Client: The target is large ribosomal subunit protein uL24 from Bacteroidota.

Target sequence: MKKLILKKGDTVKVISGESRGQEGKIISIDTKKNRVIVEGVNLISKSEKPSAKNTNGGITKKEGSIHISNLMFVEGGKTVRLGRRTDEKTGKTERYSKKTKEAVK

Starting binder: SVYALQERLDDLVDELYEIYVAAFDRGAPEDDEQRRLLAAIKMLDDREDDESEDVLRRKIAHGRRVRAALRRILAAV

Folding the sequences together gives this model.
Amino acid sequence: MKKLILKKGDTVKVISGESRGQEGKIISIDTKKNRVIVEGVNLISKSEKPSAKNTNGGITKKEGSIHISNLMFVEGGKTVRLGRRTDEKTGKTERYSKKTKEAVK
Amino acid sequence: SVYALQERLDDLVDELYEIYVAAFDRGAPEDDEQRRLLAAIKMLDDREDDESEDVLRRKIAHGRRVRAALRRILAAV
């Protein structure tokens, strides 16, 4: 498993588990646990205290974390595997699509 | 050579993920067989850099069996 290749802002698809088939952008990464929060995915019910108001007793949905092993990067609506390579001119690493062999942002 | 076998295995793993995702996009349920197949793909994807040619050939053979199983699942949906 290639750890830490996914970045905040990447669009990903869940490939296993209760949220399988859902897609969204990564909004938070926990590198210690190798888990991420994906916008709109893995919603769990949470009772929230009302902020400054009256009616409230709200049950809200918040995203639960998902282990990176259950996610794949999405490019152009298709899942792809990512690799990491070093640019020989600068010595800096870059991510690339293993399918097209082209760099990804 | 070792490098050629590594490339063949990497291409095979990419194909395995593609078929796995295609099958569940078409409605294949996540049953025990699919979970075992995904675990096998993950194990084939998680390689040591110093694996011998013999190990790599065995992994390619295993990956081909996983591919056959995934193709049967895809064809059934």
């Amino acid at each position: 498993m290639k750890k830490l290749i996914l970045k905040k802002g990447d669009t990903v698809k869940v490939i296993s588990g209760e949220s399988r088939g859902q897609e969204g952008k990564i909004i938070s990464i926990d590198t210690k646990k190798n888990r991420v929060i994906v916008e709109g995915v893995n919603l769990i019910s949470k009772s929230e205290k009302p902020s400054a108001k009256n009616t409230n007793g709200g049950i809200t949905k918040k995203e639960g974390s998902i282990h990176i092993s259950n996610l794949m990067f999405v490019e152009g609506g298709k899942t792809v595997r990512l690799g990491r390579r070093t640019d020989e001119k600068t010595g800096k690493t870059e991510r690339y699509s293993k399918k097209t062999k082209e760099a990804v942002k | 050579s070792v490098y050629a076998l590594q490339e063949r295995l990497d291409d095979l793993v990419d194909e395995l993920y593609e078929i796995y995702v295609a099958a569940f996009d078409r409605g294949a349920p996540e049953d025990d067989e699919q979970r075992r197949l995904l675990a096998a793909i993950k194990m084939l994807d998680d390689r040591e850099d110093d694996e011998s040619e013999d190990v790599l050939r065995r992994k390619i053979a295993h990956g081909r069996r996983v591919r056959a199983a995934l193709r049967r699942i895809l064809a059934a949906v």

Consultant: All structures and binding changes discussed here are computational predictions, not experimental observations.

Client: The first candidate has aspartate in place of Glu18, which forms a salt bridge from the binder's first helix to target Lys99. Would it bind more strongly or more weakly?

Consultant: Neither; it is predicted to be equivalent. Asp18 keeps the bridge and binder Asp14 gains one to the same lysine, so a shorter acid seems sufficient. Glu18 stays.

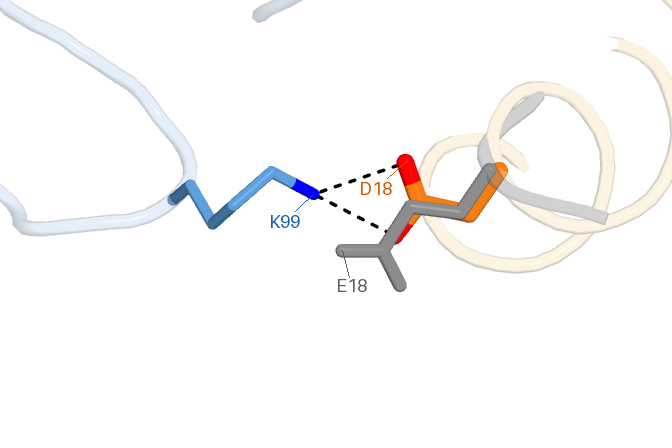
Aspartate (orange) in place of Glu18 (gray), beside target Lys99 (blue). These views use one predicted model apiece and draw its polar contacts as dashes; the text goes by what most predictions agree on, which may be fewer bonds.

Client: Is serine in place of Asp46, a loop residue hydrogen-bonded to the backbone of target Met1, harmful or helpful?

Consultant: Roughly neutral in the model. Serine only grazes Met1, so that bond probably contributes little. Asp46 stays.

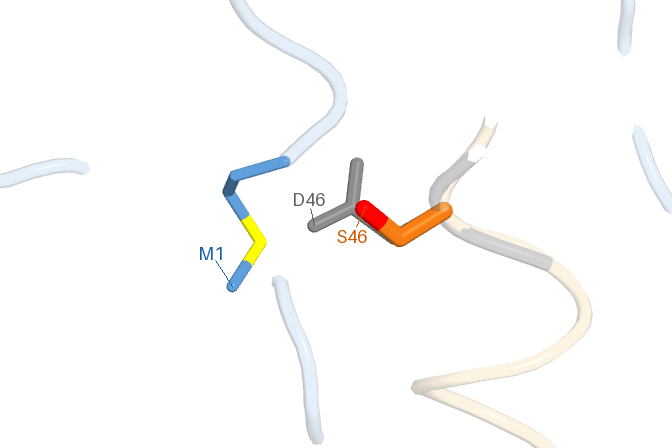
Serine in place of Asp46, with target Met1.

Client: Take leucine in place of Val21 and glutamine in place of Ala28. The valine brushes target Lys13, Ile15, Met72 and Thr79; the alanine's backbone bonds to target Arg20. Does this outperform the best design so far?

Consultant: No, it is predicted to underperform. Leu21 rests against target Ile15 and Thr79, and Gln28 keeps the backbone bond. But binder Tyr20 loses its packing on Ile15, Phe24 its packing on target Lys13, and Asp10 its bridge to target Lys98. Added bulk may displace the neighbors, though either change could be responsible.

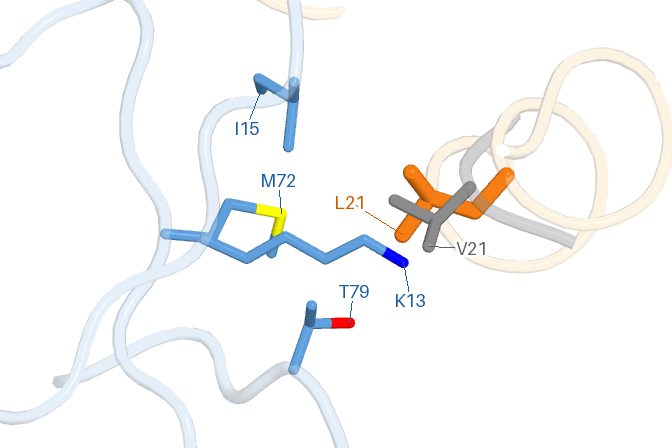
Leucine in place of Val21, with target Lys13, Ile15, Met72 and Thr79.

Client: How does binding shift with glutamate in place of Asp14 and glutamine in place of Glu30? The aspartate pairs with target Arg81, while Glu30, in a loop, hydrogen-bonds to target Ser16 and Gly17 and lies against Arg20.

Consultant: The prediction shifts downward. Glu14 keeps the salt bridge and adds a bond to Arg81's backbone; Gln30 still meets Gly17 and Arg20 but loses Ser16. Removing an acid near an arginine may cost something, but the two effects can't be separated.

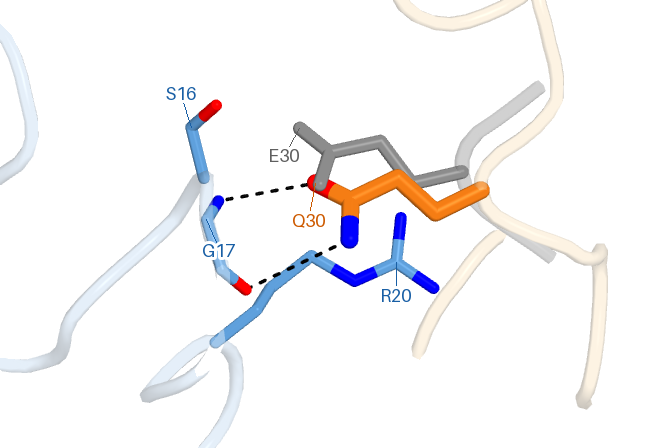
Glutamine in place of Glu30, with target Ser16, Gly17 and Arg20.

Client: Leu38, on the binder's second helix, lightly touches target Ile15 and Ser16. Would isoleucine in its place make a stronger or weaker candidate?

Consultant: An equivalent one, by prediction. Ile38 still grazes Ile15, so similar hydrophobic bulk appears to serve. Binder Tyr20 and Lys42 gain hydrogen bonds to target Arg20 and Ser16 respectively, while binder Glu30 loses its bond to Ser16. Leu38 stays.

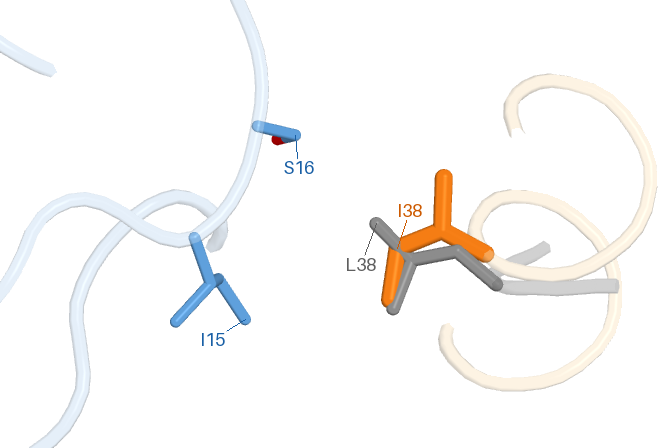
Isoleucine in place of Leu38, with target Ile15 and Ser16.

Client: Does alanine in place of that same Leu38 help or harm the complex?

Consultant: It is predicted to harm it. Ala38 makes no lasting target contact. Binder Tyr20 and Glu30 change as they do with isoleucine, so the likelier cause is lost bulk, which may fill space beside target Ile15 or support the binder's helices.

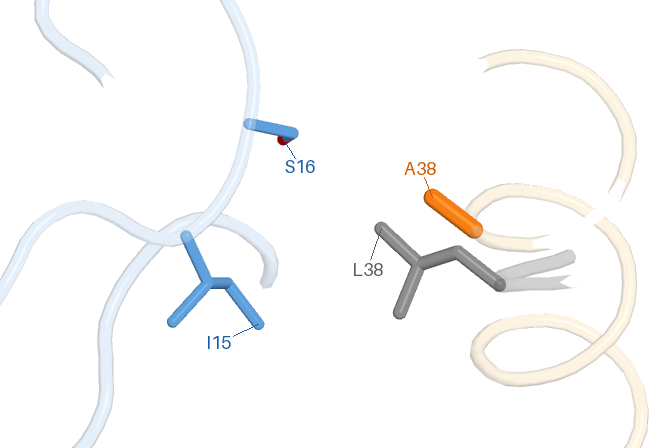
Alanine in place of Leu38, with target Ile15 and Ser16.

Client: Does aspartate in place of Glu30, which contacts target Ser16, Gly17 and Arg20, beat the best design so far?

Consultant: No, computed performance is on par. Asp30 trades those contacts for a salt bridge to Arg20, which apparently compensates. Glu30 stays.

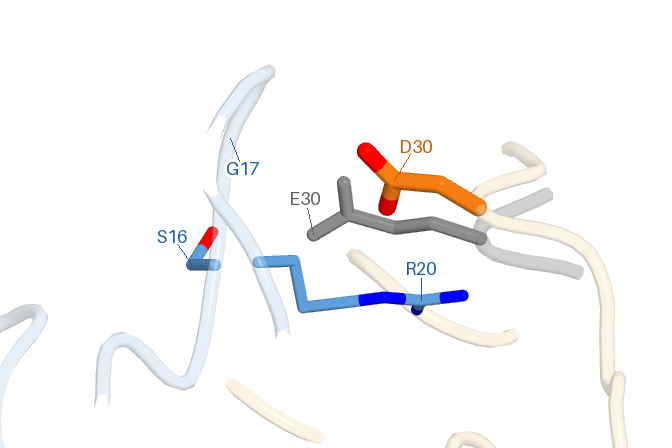
Aspartate in place of Glu30, with target Ser16, Gly17 and Arg20.

Client: Does binding move with threonine in place of Glu18 and lysine in place of Asp45? Those acids pair with target Lys99 and Arg81 respectively.

Consultant: It moves downward in the model. Both bridges disappear, and binder Asp10 loses its links to target Arg81 and Lys98. Swapping acids for a neutral residue and a base probably suits this positive patch poorly, though neither change is tested alone.

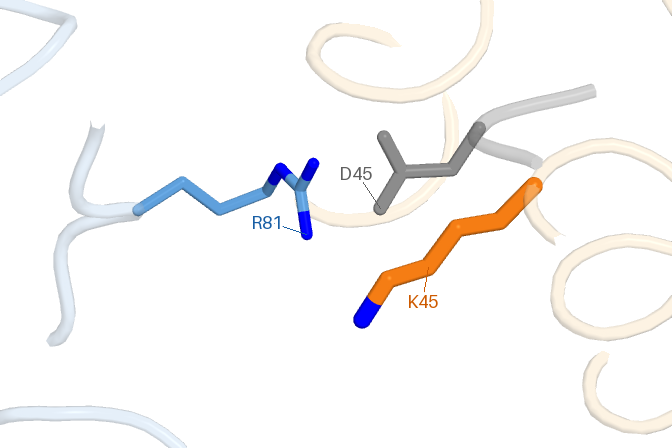
Lysine in place of Asp45, with target Arg81.

Client: Next is aspartate in place of Phe24, whose ring sits on target Lys13, Ile15, Arg20 and Gly21, with tryptophan in place of Asp45, partner to target Arg81. Stronger or weaker?

Consultant: Far weaker, the prediction suggests. No reliable bound arrangement emerges, so new contacts can't be described. Putting charge on a nonpolar contact and removing a salt bridge are both plausible causes.

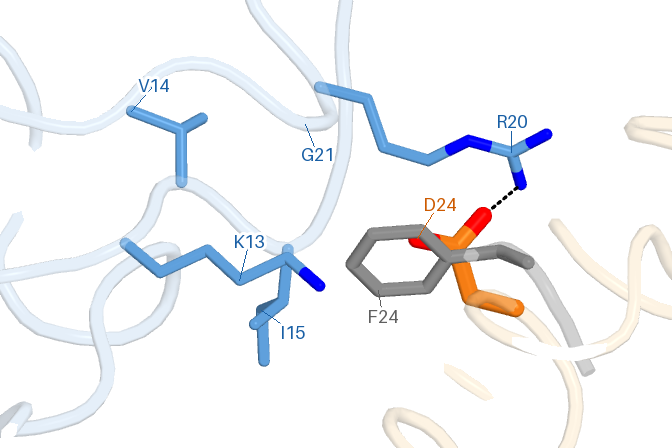
Aspartate in place of Phe24, with target Lys13, Val14, Ile15, Arg20 and Gly21.

Client: Are leucine in place of Val13 and threonine in place of Asp14 harmful or helpful? Both old residues lie against target Arg81, the aspartate also forming a salt bridge.

Consultant: Helpful, by prediction, and this becomes the best design so far. Leu13 packs against Arg81, while Thr14 hydrogen-bonds to it and touches target Lys99. Leucine may cover arginine's hydrocarbon stem better, and binder Asp10 and Asp45 still supply negative charge. The credit belongs to the pair.

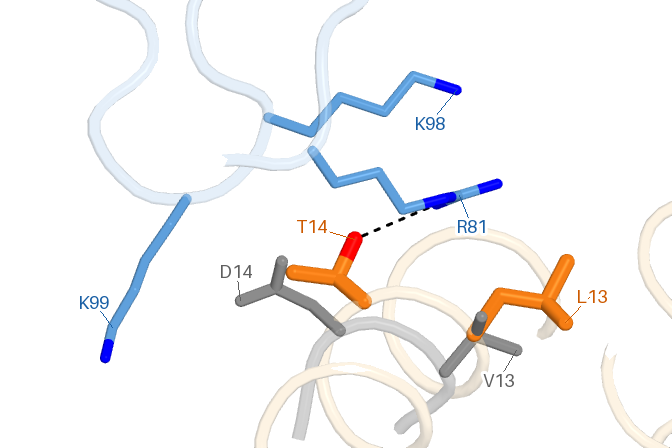
Leucine in place of Val13 and threonine in place of Asp14, with target Arg81, Lys98 and Lys99.

Client: Building on that, does glycine in place of Ala28, the loop residue whose backbone bonds to target Arg20, do better?

Consultant: No, it is predicted to do far worse. The bond survives and binder Lys42 gains one to target Ser69, but binder Phe24 comes away from target Lys13, Ile15 and Arg20. Glycine's flexibility may unsettle the helix end that positions the ring.

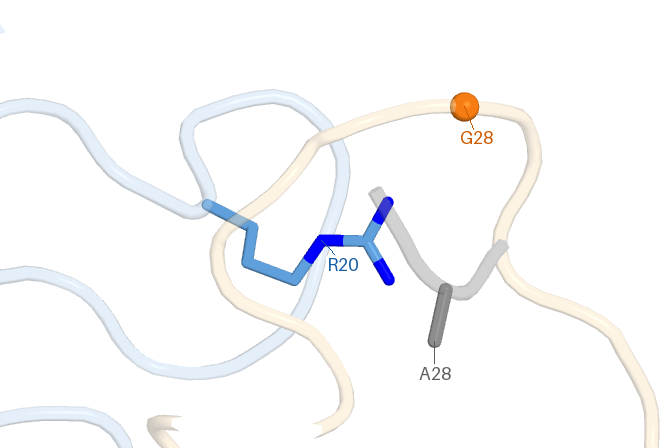
Glycine in place of Ala28, with target Arg20 and the old binder laid onto the new pose.

Client: What happens with aspartate in place of Thr14 and leucine in place of Lys42? The threonine contacts target Arg81 and Lys99; the lysine, on the second helix, touches target Ser69 and hydrogen-bonds to Asn70.

Consultant: Predicted binding falls. Asp14 regains the Arg81 bridge and touches target Lys98, but binder Asp10 and Glu18 lose their packing on target Lys98 and Lys99. Leu42 keeps Ser69 but cannot make the Asn70 bond. Either change could account for the drop.

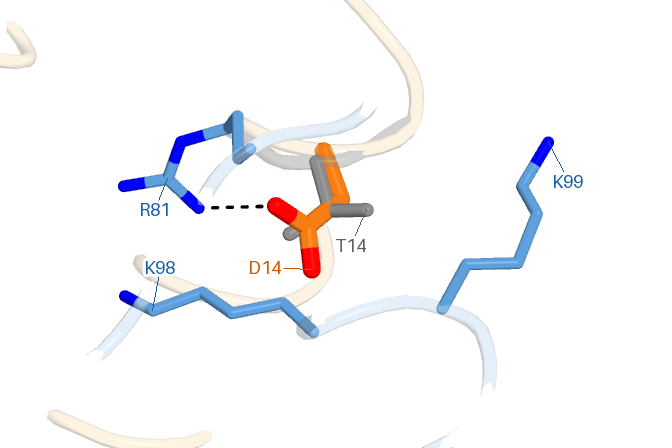
Aspartate in place of Thr14, with target Arg81, Lys98 and Lys99.

Client: Would glutamate in place of Thr14 alone, beside target Arg81 and Lys99, be stronger or weaker?

Consultant: Weaker, the model says, although Glu14 bridges to Arg81 and touches target Lys98 and Lys99. Binder Asp10 and Glu18 again lose their lysine packing, Glu30 loses its bond to target Ser16, and binder Arg47 comes close to the like-charged Arg81. An acid here seems to compete with its neighbors.

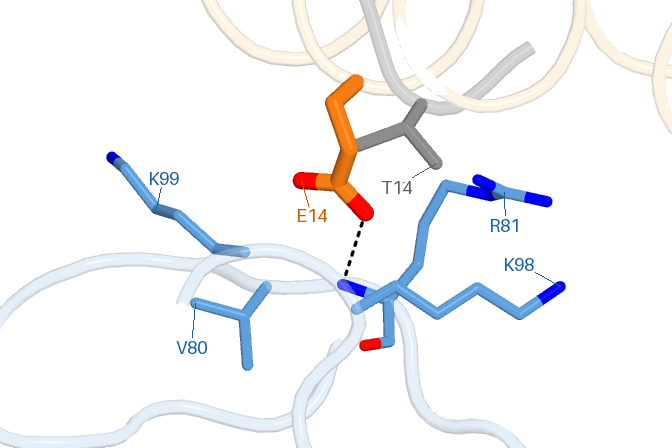
Glutamate in place of Thr14, with target Val80, Arg81, Lys98 and Lys99.

Client: Consider threonine in place of Asp10, which bridges target Arg81 and Lys98, and tyrosine in place of Phe24, which covers target Lys13, Ile15, Arg20 and Gly21. Harmful or helpful?

Consultant: Very harmful, by prediction. Thr10 only rests on Lys98, with both bridges gone. Tyr24 bonds to Arg20's backbone but leaves Lys13 and Ile15. New polar links from binder Tyr20 and Glu30 to target Arg20 apparently can't offset the losses, and either change may dominate.

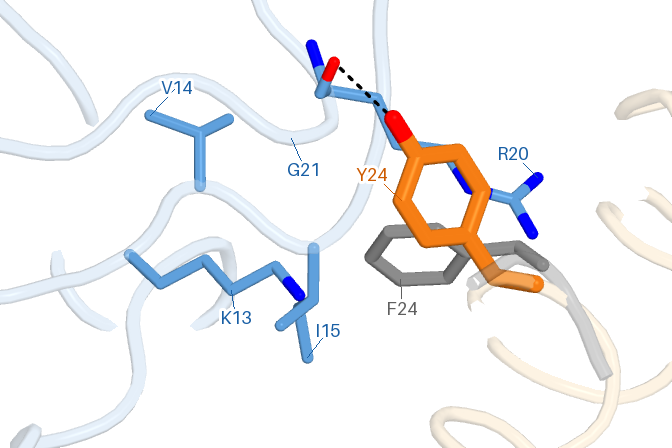
Tyrosine in place of Phe24, with target Lys13, Val14, Ile15, Arg20 and Gly21.

Client: Glu18 now both packs against and pairs with target Lys99. In this setting, does aspartate in its place outperform the best design so far?

Consultant: No, they are predicted to be level. Asp18 loses the packing but keeps the bridge, suggesting charge matters more than length. Glu18 stays.

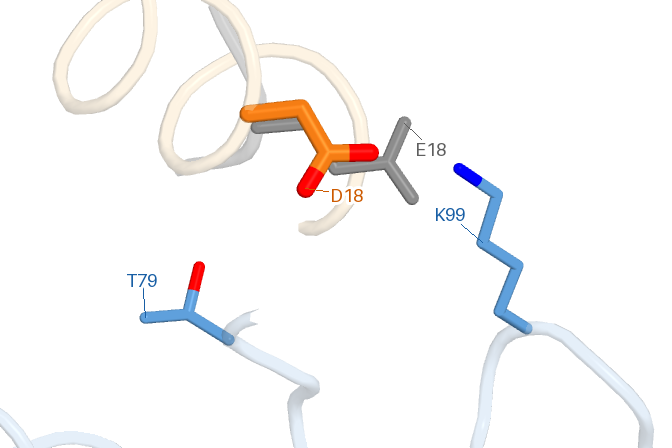
Aspartate in place of Glu18, with target Thr79 and Lys99.

Client: How does binding shift with lysine in place of Asp10, the first-helix acid linking target Arg81 and Lys98?

Consultant: Sharply downward, in the prediction. Lys10 hardly reaches Arg81, and both bridges and the backbone hydrogen bond vanish. The likely reason is that a positive charge now faces two others.

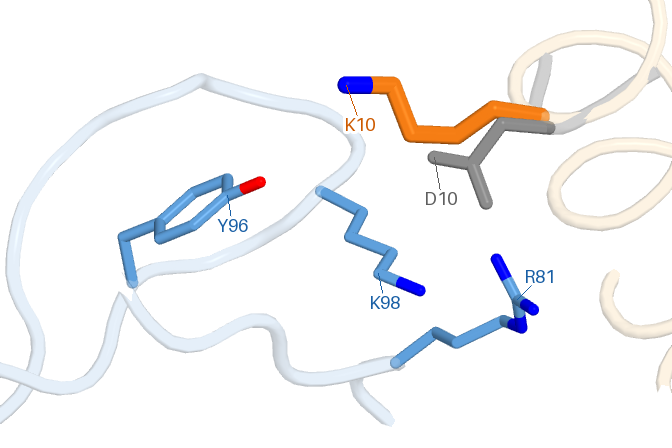
Lysine in place of Asp10, with target Arg81, Tyr96 and Lys98.

Client: Would methionine in place of Phe24, against target Lys13, Ile15, Arg20 and Gly21, give a stronger or weaker candidate?

Consultant: Stronger, the model indicates, making this the best design so far. Met24 keeps all those contacts, while binder Tyr20 gains a hydrogen bond to target Arg20 and binder Leu38 settles against Ile15. A flexible nonpolar chain may fit this surface better than a rigid ring.

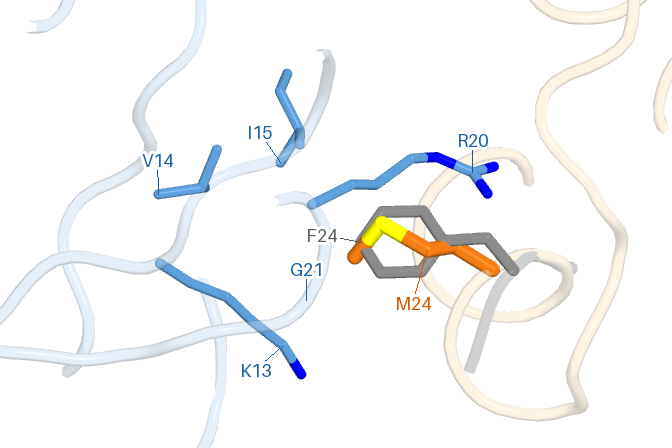
Methionine in place of Phe24, with target Lys13, Val14, Ile15, Arg20 and Gly21.

Client: Are arginine in place of Glu30 and tryptophan in place of Leu38 harmful or helpful? The glutamate contacts target Ser16, Gly17 and Arg20, and the leucine target Ile15.

Consultant: They are predicted to be very harmful. Arg30 bonds to the backbones of target Gly17 and Glu18 but sits against the positive Arg20. Trp38 reaches target Ile15, Met72 and Ser69, yet binder Tyr17 loses its packing on Ile15, and Tyr20 its hydrogen bonds to Ile15 and Arg20. Repulsion, crowding or both could explain it.

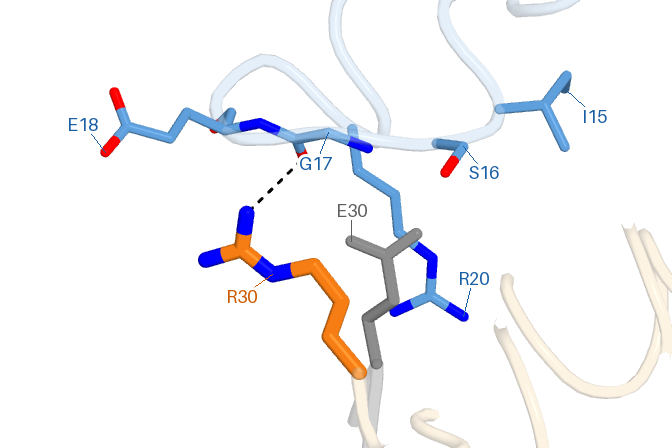
Arginine in place of Glu30, with target Ile15, Ser16, Gly17, Glu18 and Arg20.

Client: Which design is best overall?

Consultant: The one carrying Leu13, Thr14 and Met24. It is predicted to bind far better than the start, with a confidently modelled interface.

Final sequence: SVYALQERLDDLLTELYEIYVAAMDRGAPEDDEQRRLLAAIKMLDDREDDESEDVLRRKIAHGRRVRAALRRILAAV

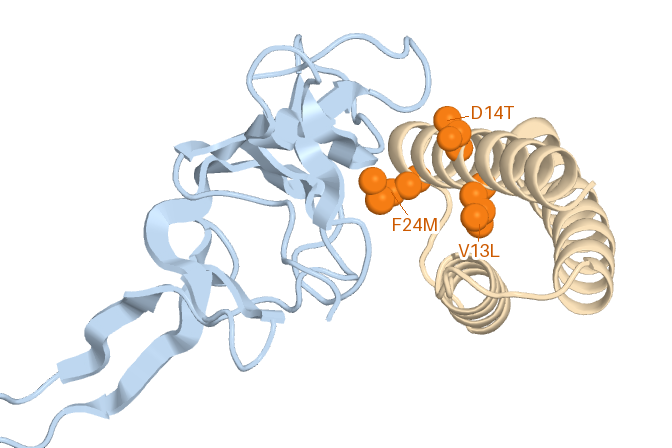
The whole final complex, with the target pale blue, the binder pale orange and side chains that differ from the start as orange spheres.

Client: What does this target want from a binder?

Consultant: The predictions favor acids facing the target's Arg81, Lys98 and Lys99: binder Asp10 especially, probably Asp45, and either acid at 18. Among them, they favor Leu13 paired with a small, neutral Thr14.

Around target Ile15, they favor close nonpolar packing from binder Tyr17 and Tyr20, methionine at 24, and leucine or isoleucine at 38. Near target Arg20, binder Ala28 and either acid at 30 fare well. Binder Asp25 and Lys42 add polar links to target Lys13 and Asn70, though their individual worth is untested.

They disfavor lysine at binder position 10, glutamate at 14, glycine at 28 and alanine at 38. Bases at 30 or 45, polar groups at 24 and extra bulk at 21 or 38 also look unfavorable, but those appear only in paired changes.